Interviewer: Which surface of the bacterial thiamine biosynthesis protein ThiS does this antibody Fv cover?

Designer: A patch of strands and loops that mixes hydrophobic and acidic side chains, plus nearby short helices and the glycine-rich tail. All structures and outcomes here are model predictions, not experimental results.

Interviewer: The target sequence is MKIRVNGAEETVASGITVGAYLAARDVDPAHVVVELNGEILSADAREGQVLTDADRMEIVTFVGGG

The starting antibody is VH: QVQLQESGPGLVKPSETLSLTCTVSGGSVTAQYVAWGWIRQPPGKGLEWIGSIIGGDQTFYNPSLKSRVTISVDTSKNQFSLKMNSMTAADTAVYYCARGVLQKVETPPPRLAVYIDYWGQGTLVTVSS VL: QSALTQPPSVSGAPGQRVAISCTGSSADVGGDIYVHWYQQLPRTAPKLLIYGNDKRPSGVPDRFSGSQSGTSASLVITGLQPEDEADYFCQSIKGGRMYLVFGTGTKVTVL

The two are predicted to dock like this:
Amino acid sequence: MKIRVNGAEETVASGITVGAYLAARDVDPAHVVVELNGEILSADAREGQVLTDADRMEIVTFVGGG
Amino acid sequence: QVQLQESGPGLVKPSETLSLTCTVSGGSVTAQYVAWGWIRQPPGKGLEWIGSIIGGDQTFYNPSLKSRVTISVDTSKNQFSLKMNSMTAADTAVYYCARGVLQKVETPPPRLAVYIDYWGQGTLVTVSS
Amino acid sequence: QSALTQPPSVSGAPGQRVAISCTGSSADVGGDIYVHWYQQLPRTAPKLLIYGNDKRPSGVPDRFSGSQSGTSASLVITGLQPEDEADYFCQSIKGGRMYLVFGTGTKVTVL
């Protein structure tokens, strides 16, 4: 199936969860905020949230200079 | 028009747990793109961020305090809370609850900035035997 | 240690210009500094003064302005008024993670 992650189209396995997606890419879940389809996804929801075709996801870090 | 009000004890004995609650009015504790936070200021000194909670359950803590801090949300009361274990005299400070705005910054990849647009009035917590 | 560095104090006569610097360490910056500023009047909570380096929220007079260059940011107060006597703090996030850091604070004295 096809999803959009950080503005780029990706083909991913059907039935993959957000938590599994992050783990497969070695993303530290404690250092990111996940937005799914325009809304912040809670940390507890990541393991149960199944990605579906045409989902839009942003995996966002923080900006600062200090 | 958002207002934040701290509540909790003003005096805590050494080694005990501080428990503070912030009541949110004029807005919802479930608001999107908000980080609910706690900041403290020892008398006559600077500001120290304690921690924040995003999305109702994702917590971020100052590493120097992480081992003894818990922040949580109670959506039914429109509140968020701070617990801080093992209080010492060094923890005597004014404690502020705060609303942080998560602002998207146009960068590749996209990133978030955080600034505080509303502060509570502050509550003095004294740690004394 | 993760504080942003500010001068401890600055002073000026009414009507004059003062500037407050806020400097991040090179280890923390990773890119251009991105800061917010707060005013704390005596015995009160801090109040947002400038966000996103240079933006004023509604109700903040235009004699307050912010700017940024490299790892340093500046708050400028023109037309200094007696009511501007306060502590001023900058704030950012420590590079790449949710960790709010405040500057060391600057006391502005109106002579």

Numbering runs sequentially along each chain. Antibody residues are marked heavy-chain or light-chain, and the others are the target's. Each mutant is compared with the parent, the best design so far. What does heavy-chain leucine 112 to phenylalanine do?

Designer: This CDR-H3 leucine lies against Val33, Val60 and Phe62, with backbone hydrogen bonds to Thr61 and Val63. The mutant ranks better and becomes the parent. Phenylalanine keeps those contacts, and its larger ring probably fills the hydrophobic patch more completely.

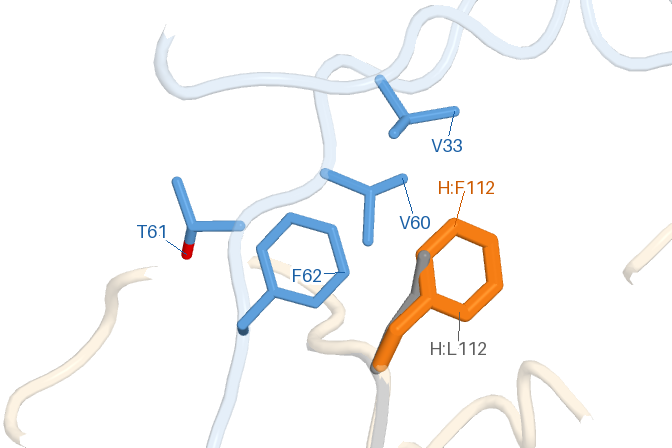
Heavy-chain leucine 112 (gray) to phenylalanine (orange), with target Val33, Val60, Thr61 and Phe62 in blue. In every panel, a dashed line is a polar contact in that particular model; some don't hold up in repeat predictions, and the text doesn't count them.

Interviewer: And heavy-chain isoleucine 54 to valine with proline 110 to glycine?

Designer: The isoleucine touches Val33, Ile40 and Phe62; the proline touches Glu58. Predicted affinity decreases, so the parent stays. Valine no longer reaches Phe62, while glycine trades Glu58 for a backbone hydrogen bond to Thr61. Lost packing or a looser loop could be responsible.

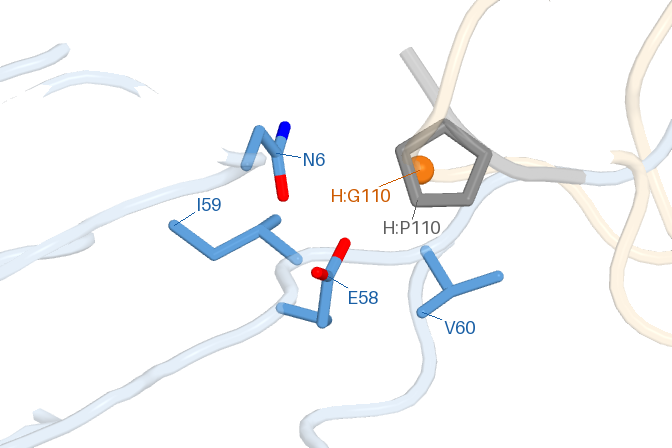
Heavy-chain proline 110 to glycine, near Asn6, Glu58 and Val60.

Interviewer: What about heavy-chain aspartate 57 to leucine with light-chain glycine 96 to valine?

Designer: The CDR-H2 aspartate sits against Ser42, Ala43 and Asp44, hydrogen-bonding to the backbone of the latter two despite Asp44's like charge. The glycine grazes Thr61 and Phe62. This mutant ranks far worse and is dropped. Valine gains a backbone hydrogen bond to Phe62, but leucine keeps only Ser42. Losing the aspartate's hydrogen bonds may outweigh any relief from repulsion.

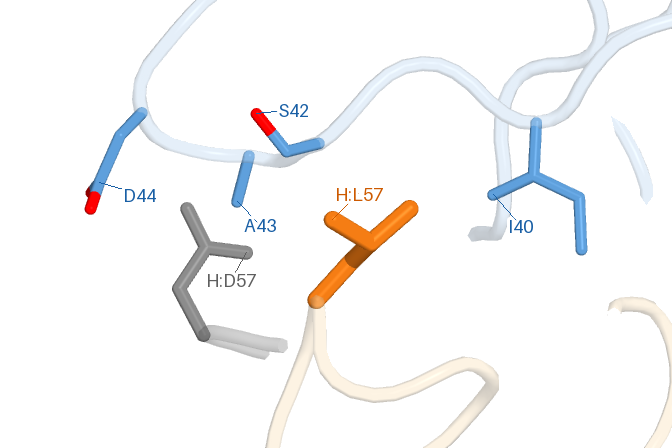
Heavy-chain aspartate 57 to leucine, beside Ser42, Ala43 and Asp44.

Interviewer: How does heavy-chain proline 110 to aspartate fare?

Designer: The proline rests against Glu58. Replacing it is predicted to be harmful, so it stays. Aspartate puts a negative charge beside that glutamate and, like glycine, gives up the ring that probably steadies the loop.

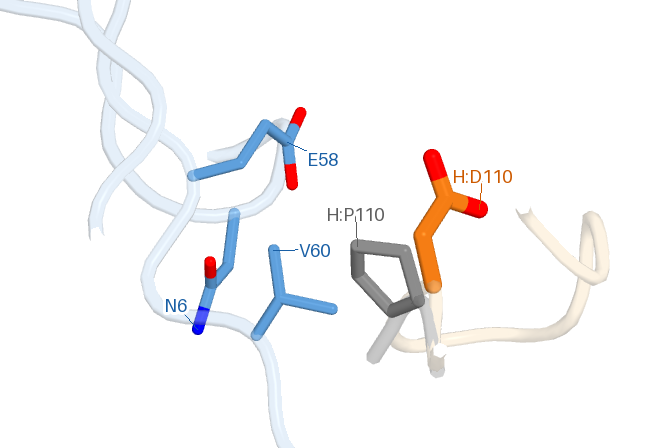
Heavy-chain proline 110 to aspartate, near Asn6, Glu58 and Val60.

Interviewer: What happens with heavy-chain tyrosine 33 to arginine and glycine 55 to alanine?

Designer: The CDR-H1 tyrosine touches Ile40 and hydrogen-bonds to Glu35 and the Gly38 backbone; the glycine only brushes Ser42. Predicted affinity increases, and both mutations carry forward. Arginine forms a salt bridge with Glu35, alanine settles against Ser42, and heavy-chain Lys104 regains a salt bridge with Glu58. Charge pairing and a closer fit may both help, but their shares are unknown.

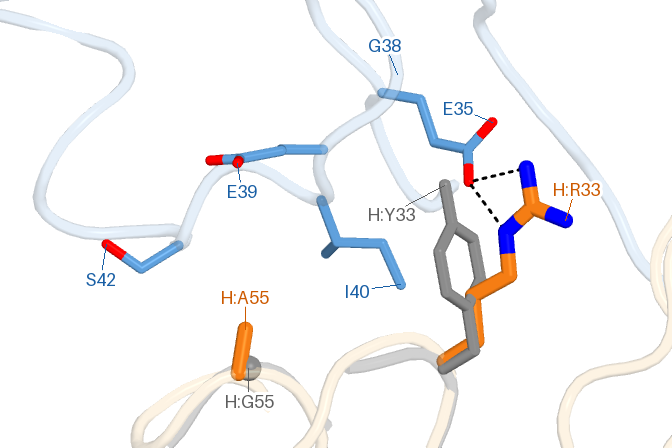
Heavy-chain tyrosine 33 to arginine and glycine 55 to alanine, with Glu35, Ile40 and Ser42.

Interviewer: And heavy-chain aspartate 57 to tyrosine with phenylalanine 60 to glutamine?

Designer: The aspartate bonds to the backbone of Ala43 and Asp44, and the phenylalanine meets Phe62. The pair is predicted to bind far more weakly and is discarded. Tyrosine lies against Val33 and Ala43 without those bonds, glutamine leaves Phe62, and heavy-chain Gln58 loses its hydrogen bond to Arg46. Both polar and aromatic anchoring seem to suffer.

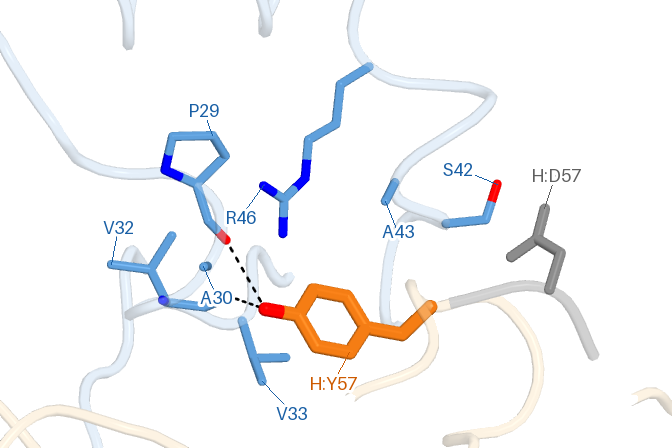
Heavy-chain aspartate 57 to tyrosine near Val33, Ser42 and Ala43, with the old binder overlaid on the new pose.

Interviewer: What of heavy-chain arginine 111 to tryptophan with phenylalanine 112 to valine?

Designer: The arginine touches Thr61 and Val63; the phenylalanine now spans Val33, Glu35, Val60 and Phe62. Predicted affinity is much lower, and the parent stands. Tryptophan adds contact with Phe62, but valine falls short of Val33 and Glu35. An underfilled patch is plausible, though tryptophan could contribute too.

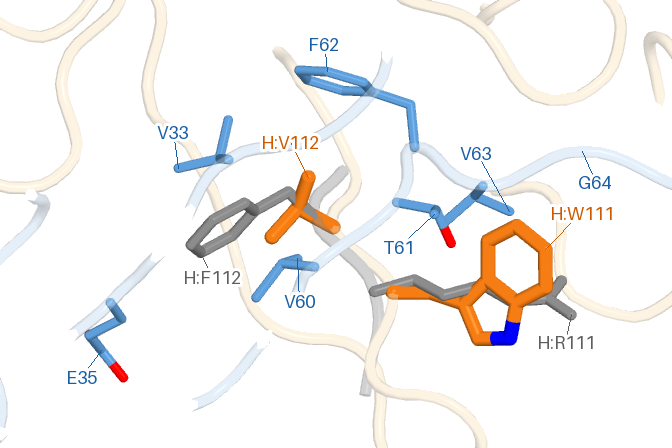
Heavy-chain arginine 111 to tryptophan and phenylalanine 112 to valine, with Val33, Glu35 and Val60 through Gly64.

Interviewer: How about light-chain aspartate 32 to asparagine with glycine 96 to asparagine?

Designer: The aspartate skims the tail from Gly64 to Gly66, and the glycine skims Thr61 and Phe62. Together the mutations are predicted to be helpful, giving a new parent. Light-chain Asn96 makes a backbone hydrogen bond to Phe62, as valine does there, while light-chain Asn32 remains peripheral. That bond may help, as may removing a negative charge near the target's C-terminus.

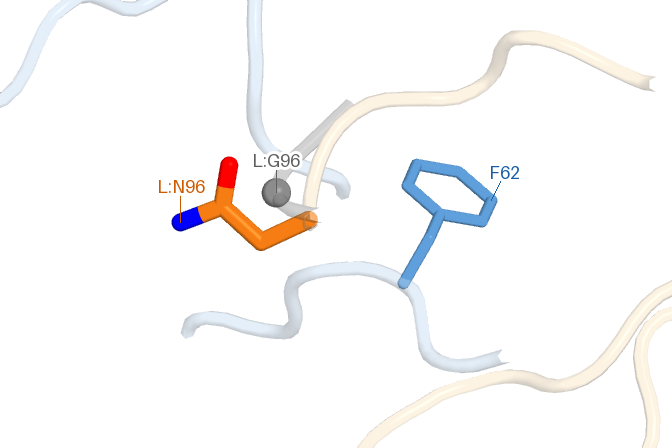
Light-chain glycine 96 to asparagine, beside Phe62.

Interviewer: And light-chain isoleucine 93 to arginine?

Designer: This CDR-L3 isoleucine touches Val63, and its backbone bonds to Gly65. The mutant ranks worse, so isoleucine stays. Arginine stretches along Phe62, Val63 and Gly64 and bonds to the Val63 backbone, but the Gly65 bond disappears, as does light-chain Asn96's bond to Phe62. The longer side chain apparently disturbs backbone pairing with the tail.

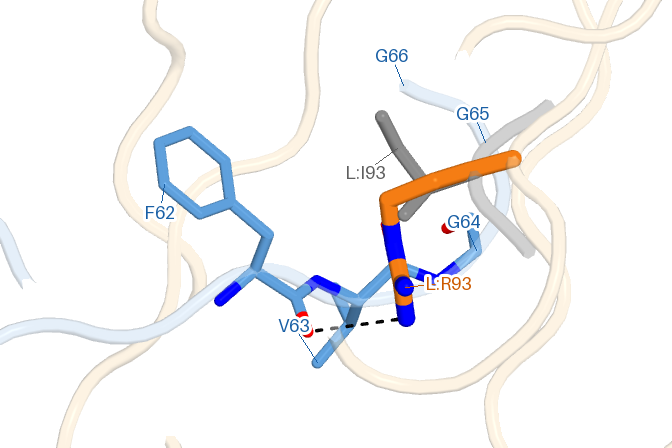
Light-chain isoleucine 93 to arginine, along Phe62 through Gly66.

Interviewer: What about heavy-chain aspartate 57 to tyrosine with phenylalanine 112 to methionine?

Designer: The aspartate holds the stretch from Ser42 to Asp44, and the phenylalanine covers the hydrophobic patch and Glu35. Predicted affinity decreases sharply, and neither mutation is kept. Methionine retains all but Glu35. Tyrosine moves to Val33, Ile40 and Arg46, bonding to the backbone of Val32 and Val34, while neighboring CDR-H2 contacts are lost. The new bonds may not compensate for a displaced loop.

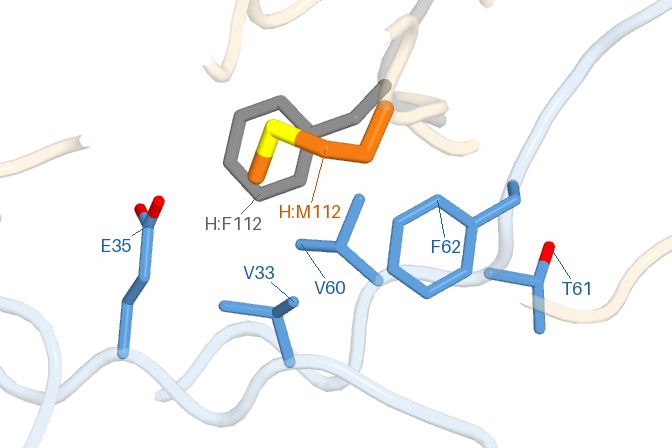
Heavy-chain phenylalanine 112 to methionine, with Val33, Glu35, Val60 and Phe62.

Interviewer: What does light-chain methionine 98 to proline do?

Designer: The methionine lies against Phe62. With proline, predicted affinity is lower, so the parent is unchanged. Proline still touches Phe62, but heavy-chain Phe60 loses that contact and heavy-chain Ile54 loses Ile40. Its rigid backbone may shift the surrounding packing.

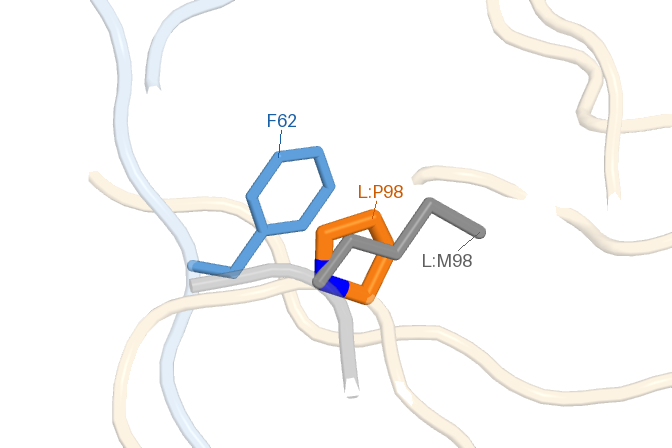
Light-chain methionine 98 to proline, beside Phe62.

Interviewer: And heavy-chain glutamine 32 to leucine with light-chain aspartate 28 to glutamine?

Designer: The glutamine touches Glu39 and bonds to the Ile40 backbone; the aspartate hardly meets Gly65. The mutant is predicted to bind more weakly and is set aside. Leucine finds no stable contact, while light-chain Gln28 stays marginal, making the lost hydrogen bond the likelier cause.

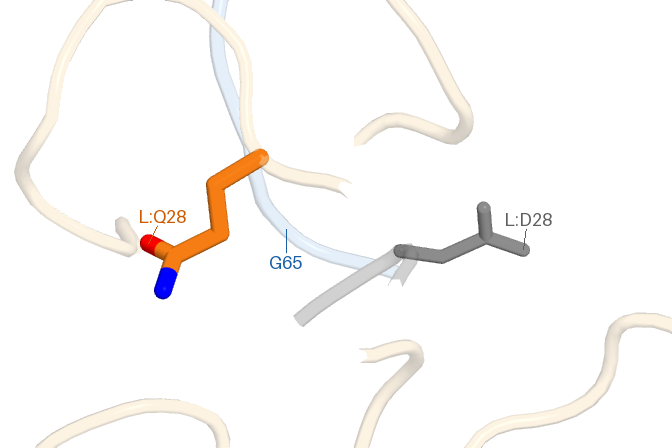
Light-chain aspartate 28 to glutamine near Gly65, with the old binder overlaid on the new pose.

Interviewer: How does heavy-chain aspartate 57 to leucine fare with phenylalanine 112 to histidine?

Designer: The aspartate bonds to the backbone of Ala43 and Asp44, and the phenylalanine reaches from Val33 to Phe62. This pair ranks far worse, leaving the parent in place. Leucine has no lasting contact, and histidine hydrogen-bonds to Glu35 but loses Val33. Each mutation probably puts less suitable chemistry at its site.

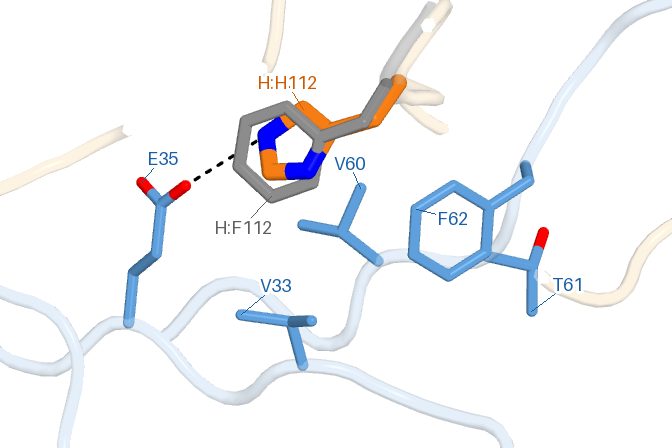
Heavy-chain phenylalanine 112 to histidine, with Val33, Glu35, Val60 and Phe62.

Interviewer: What about heavy-chain proline 109 to isoleucine?

Designer: The proline touches Asn6. The mutation is predicted to be harmless, ranking about the same, and is not adopted. Isoleucine makes no consistent contact, but heavy-chain Pro110 picks up Asn6 and Val60, perhaps compensating.

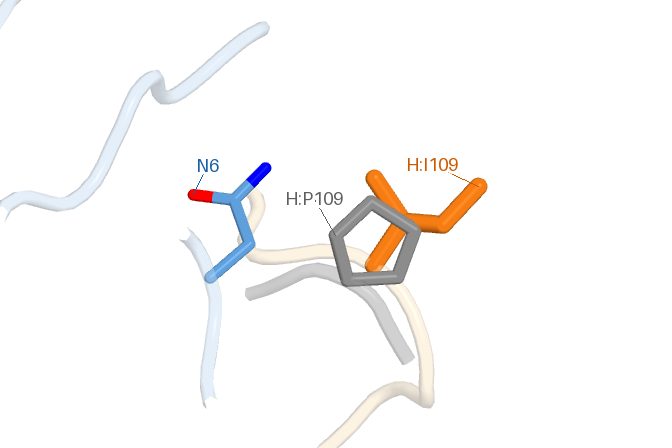
Heavy-chain proline 109 to isoleucine, near Asn6.

Interviewer: And heavy-chain glutamine 58 to aspartate with light-chain isoleucine 33 to threonine?

Designer: The glutamine touches Ala43 and hydrogen-bonds to Arg46 and the backbone of Pro29 and Val32; the isoleucine rests on Gly65. Predicted affinity decreases, so both are rejected. Aspartate gains a salt bridge with Arg46 but loses the backbone bonds, plausibly because it is shorter and lacks glutamine's donor group. Threonine shifts to Gly64 and may share the cost.

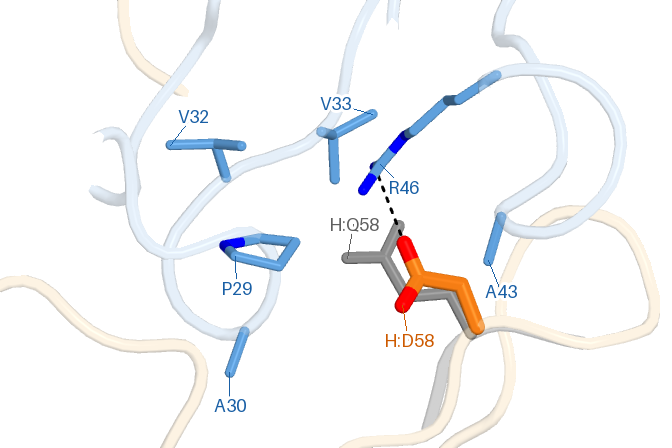
Heavy-chain glutamine 58 to aspartate, with Pro29, Val32, Ala43 and Arg46.

Interviewer: Which design is best overall?

Designer: The one with heavy-chain Arg33, Ala55 and Phe112 and light-chain Asn32 and Asn96. It ranks far better than the start, with a confidently predicted interface.

Its sequence is VH: QVQLQESGPGLVKPSETLSLTCTVSGGSVTAQRVAWGWIRQPPGKGLEWIGSIIAGDQTFYNPSLKSRVTISVDTSKNQFSLKMNSMTAADTAVYYCARGVLQKVETPPPRFAVYIDYWGQGTLVTVSS VL: QSALTQPPSVSGAPGQRVAISCTGSSADVGGNIYVHWYQQLPRTAPKLLIYGNDKRPSGVPDRFSGSQSGTSASLVITGLQPEDEADYFCQSIKGNRMYLVFGTGTKVTVL

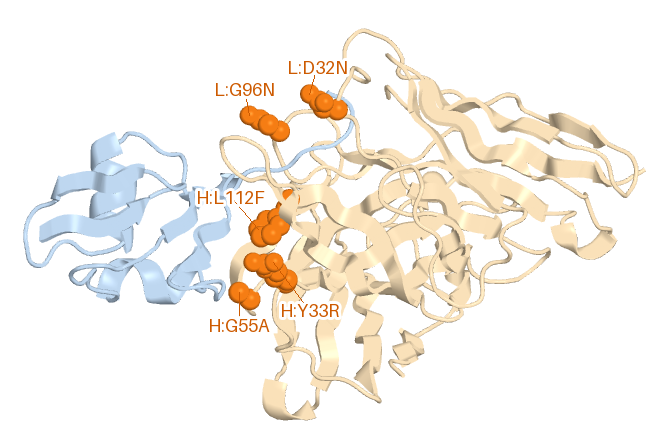
The final complex, with the target pale blue, the binder pale orange and side chains differing from the start as orange spheres.

Interviewer: So what does this target want from a binder?

Designer: The predictions favor a large hydrophobic ring at heavy-chain 112, over Val33, Val60 and Phe62, with heavy-chain Phe60 and light-chain Met98 also against Phe62. They favor positive side chains, heavy-chain Arg33 and Lys104, facing Glu35 and Glu58.

Exposed target backbone appears to need polar partners: heavy-chain Gln32, Asp57 and Gln58. Every mutant replacing that aspartate ranks far worse, although each carries another mutation. Toward the tail, the favored design pairs backbone with backbone through heavy-chain Phe112 and light-chain Tyr34, Ile93 and Asn96.

The predictions argue against a smaller or more polar residue at heavy-chain 112, an acid replacing heavy-chain Pro110, arginine at light-chain 93 and proline at light-chain 98. They also caution against trading hydrogen bonds to the target's backbone for hydrophobic bulk or a salt bridge.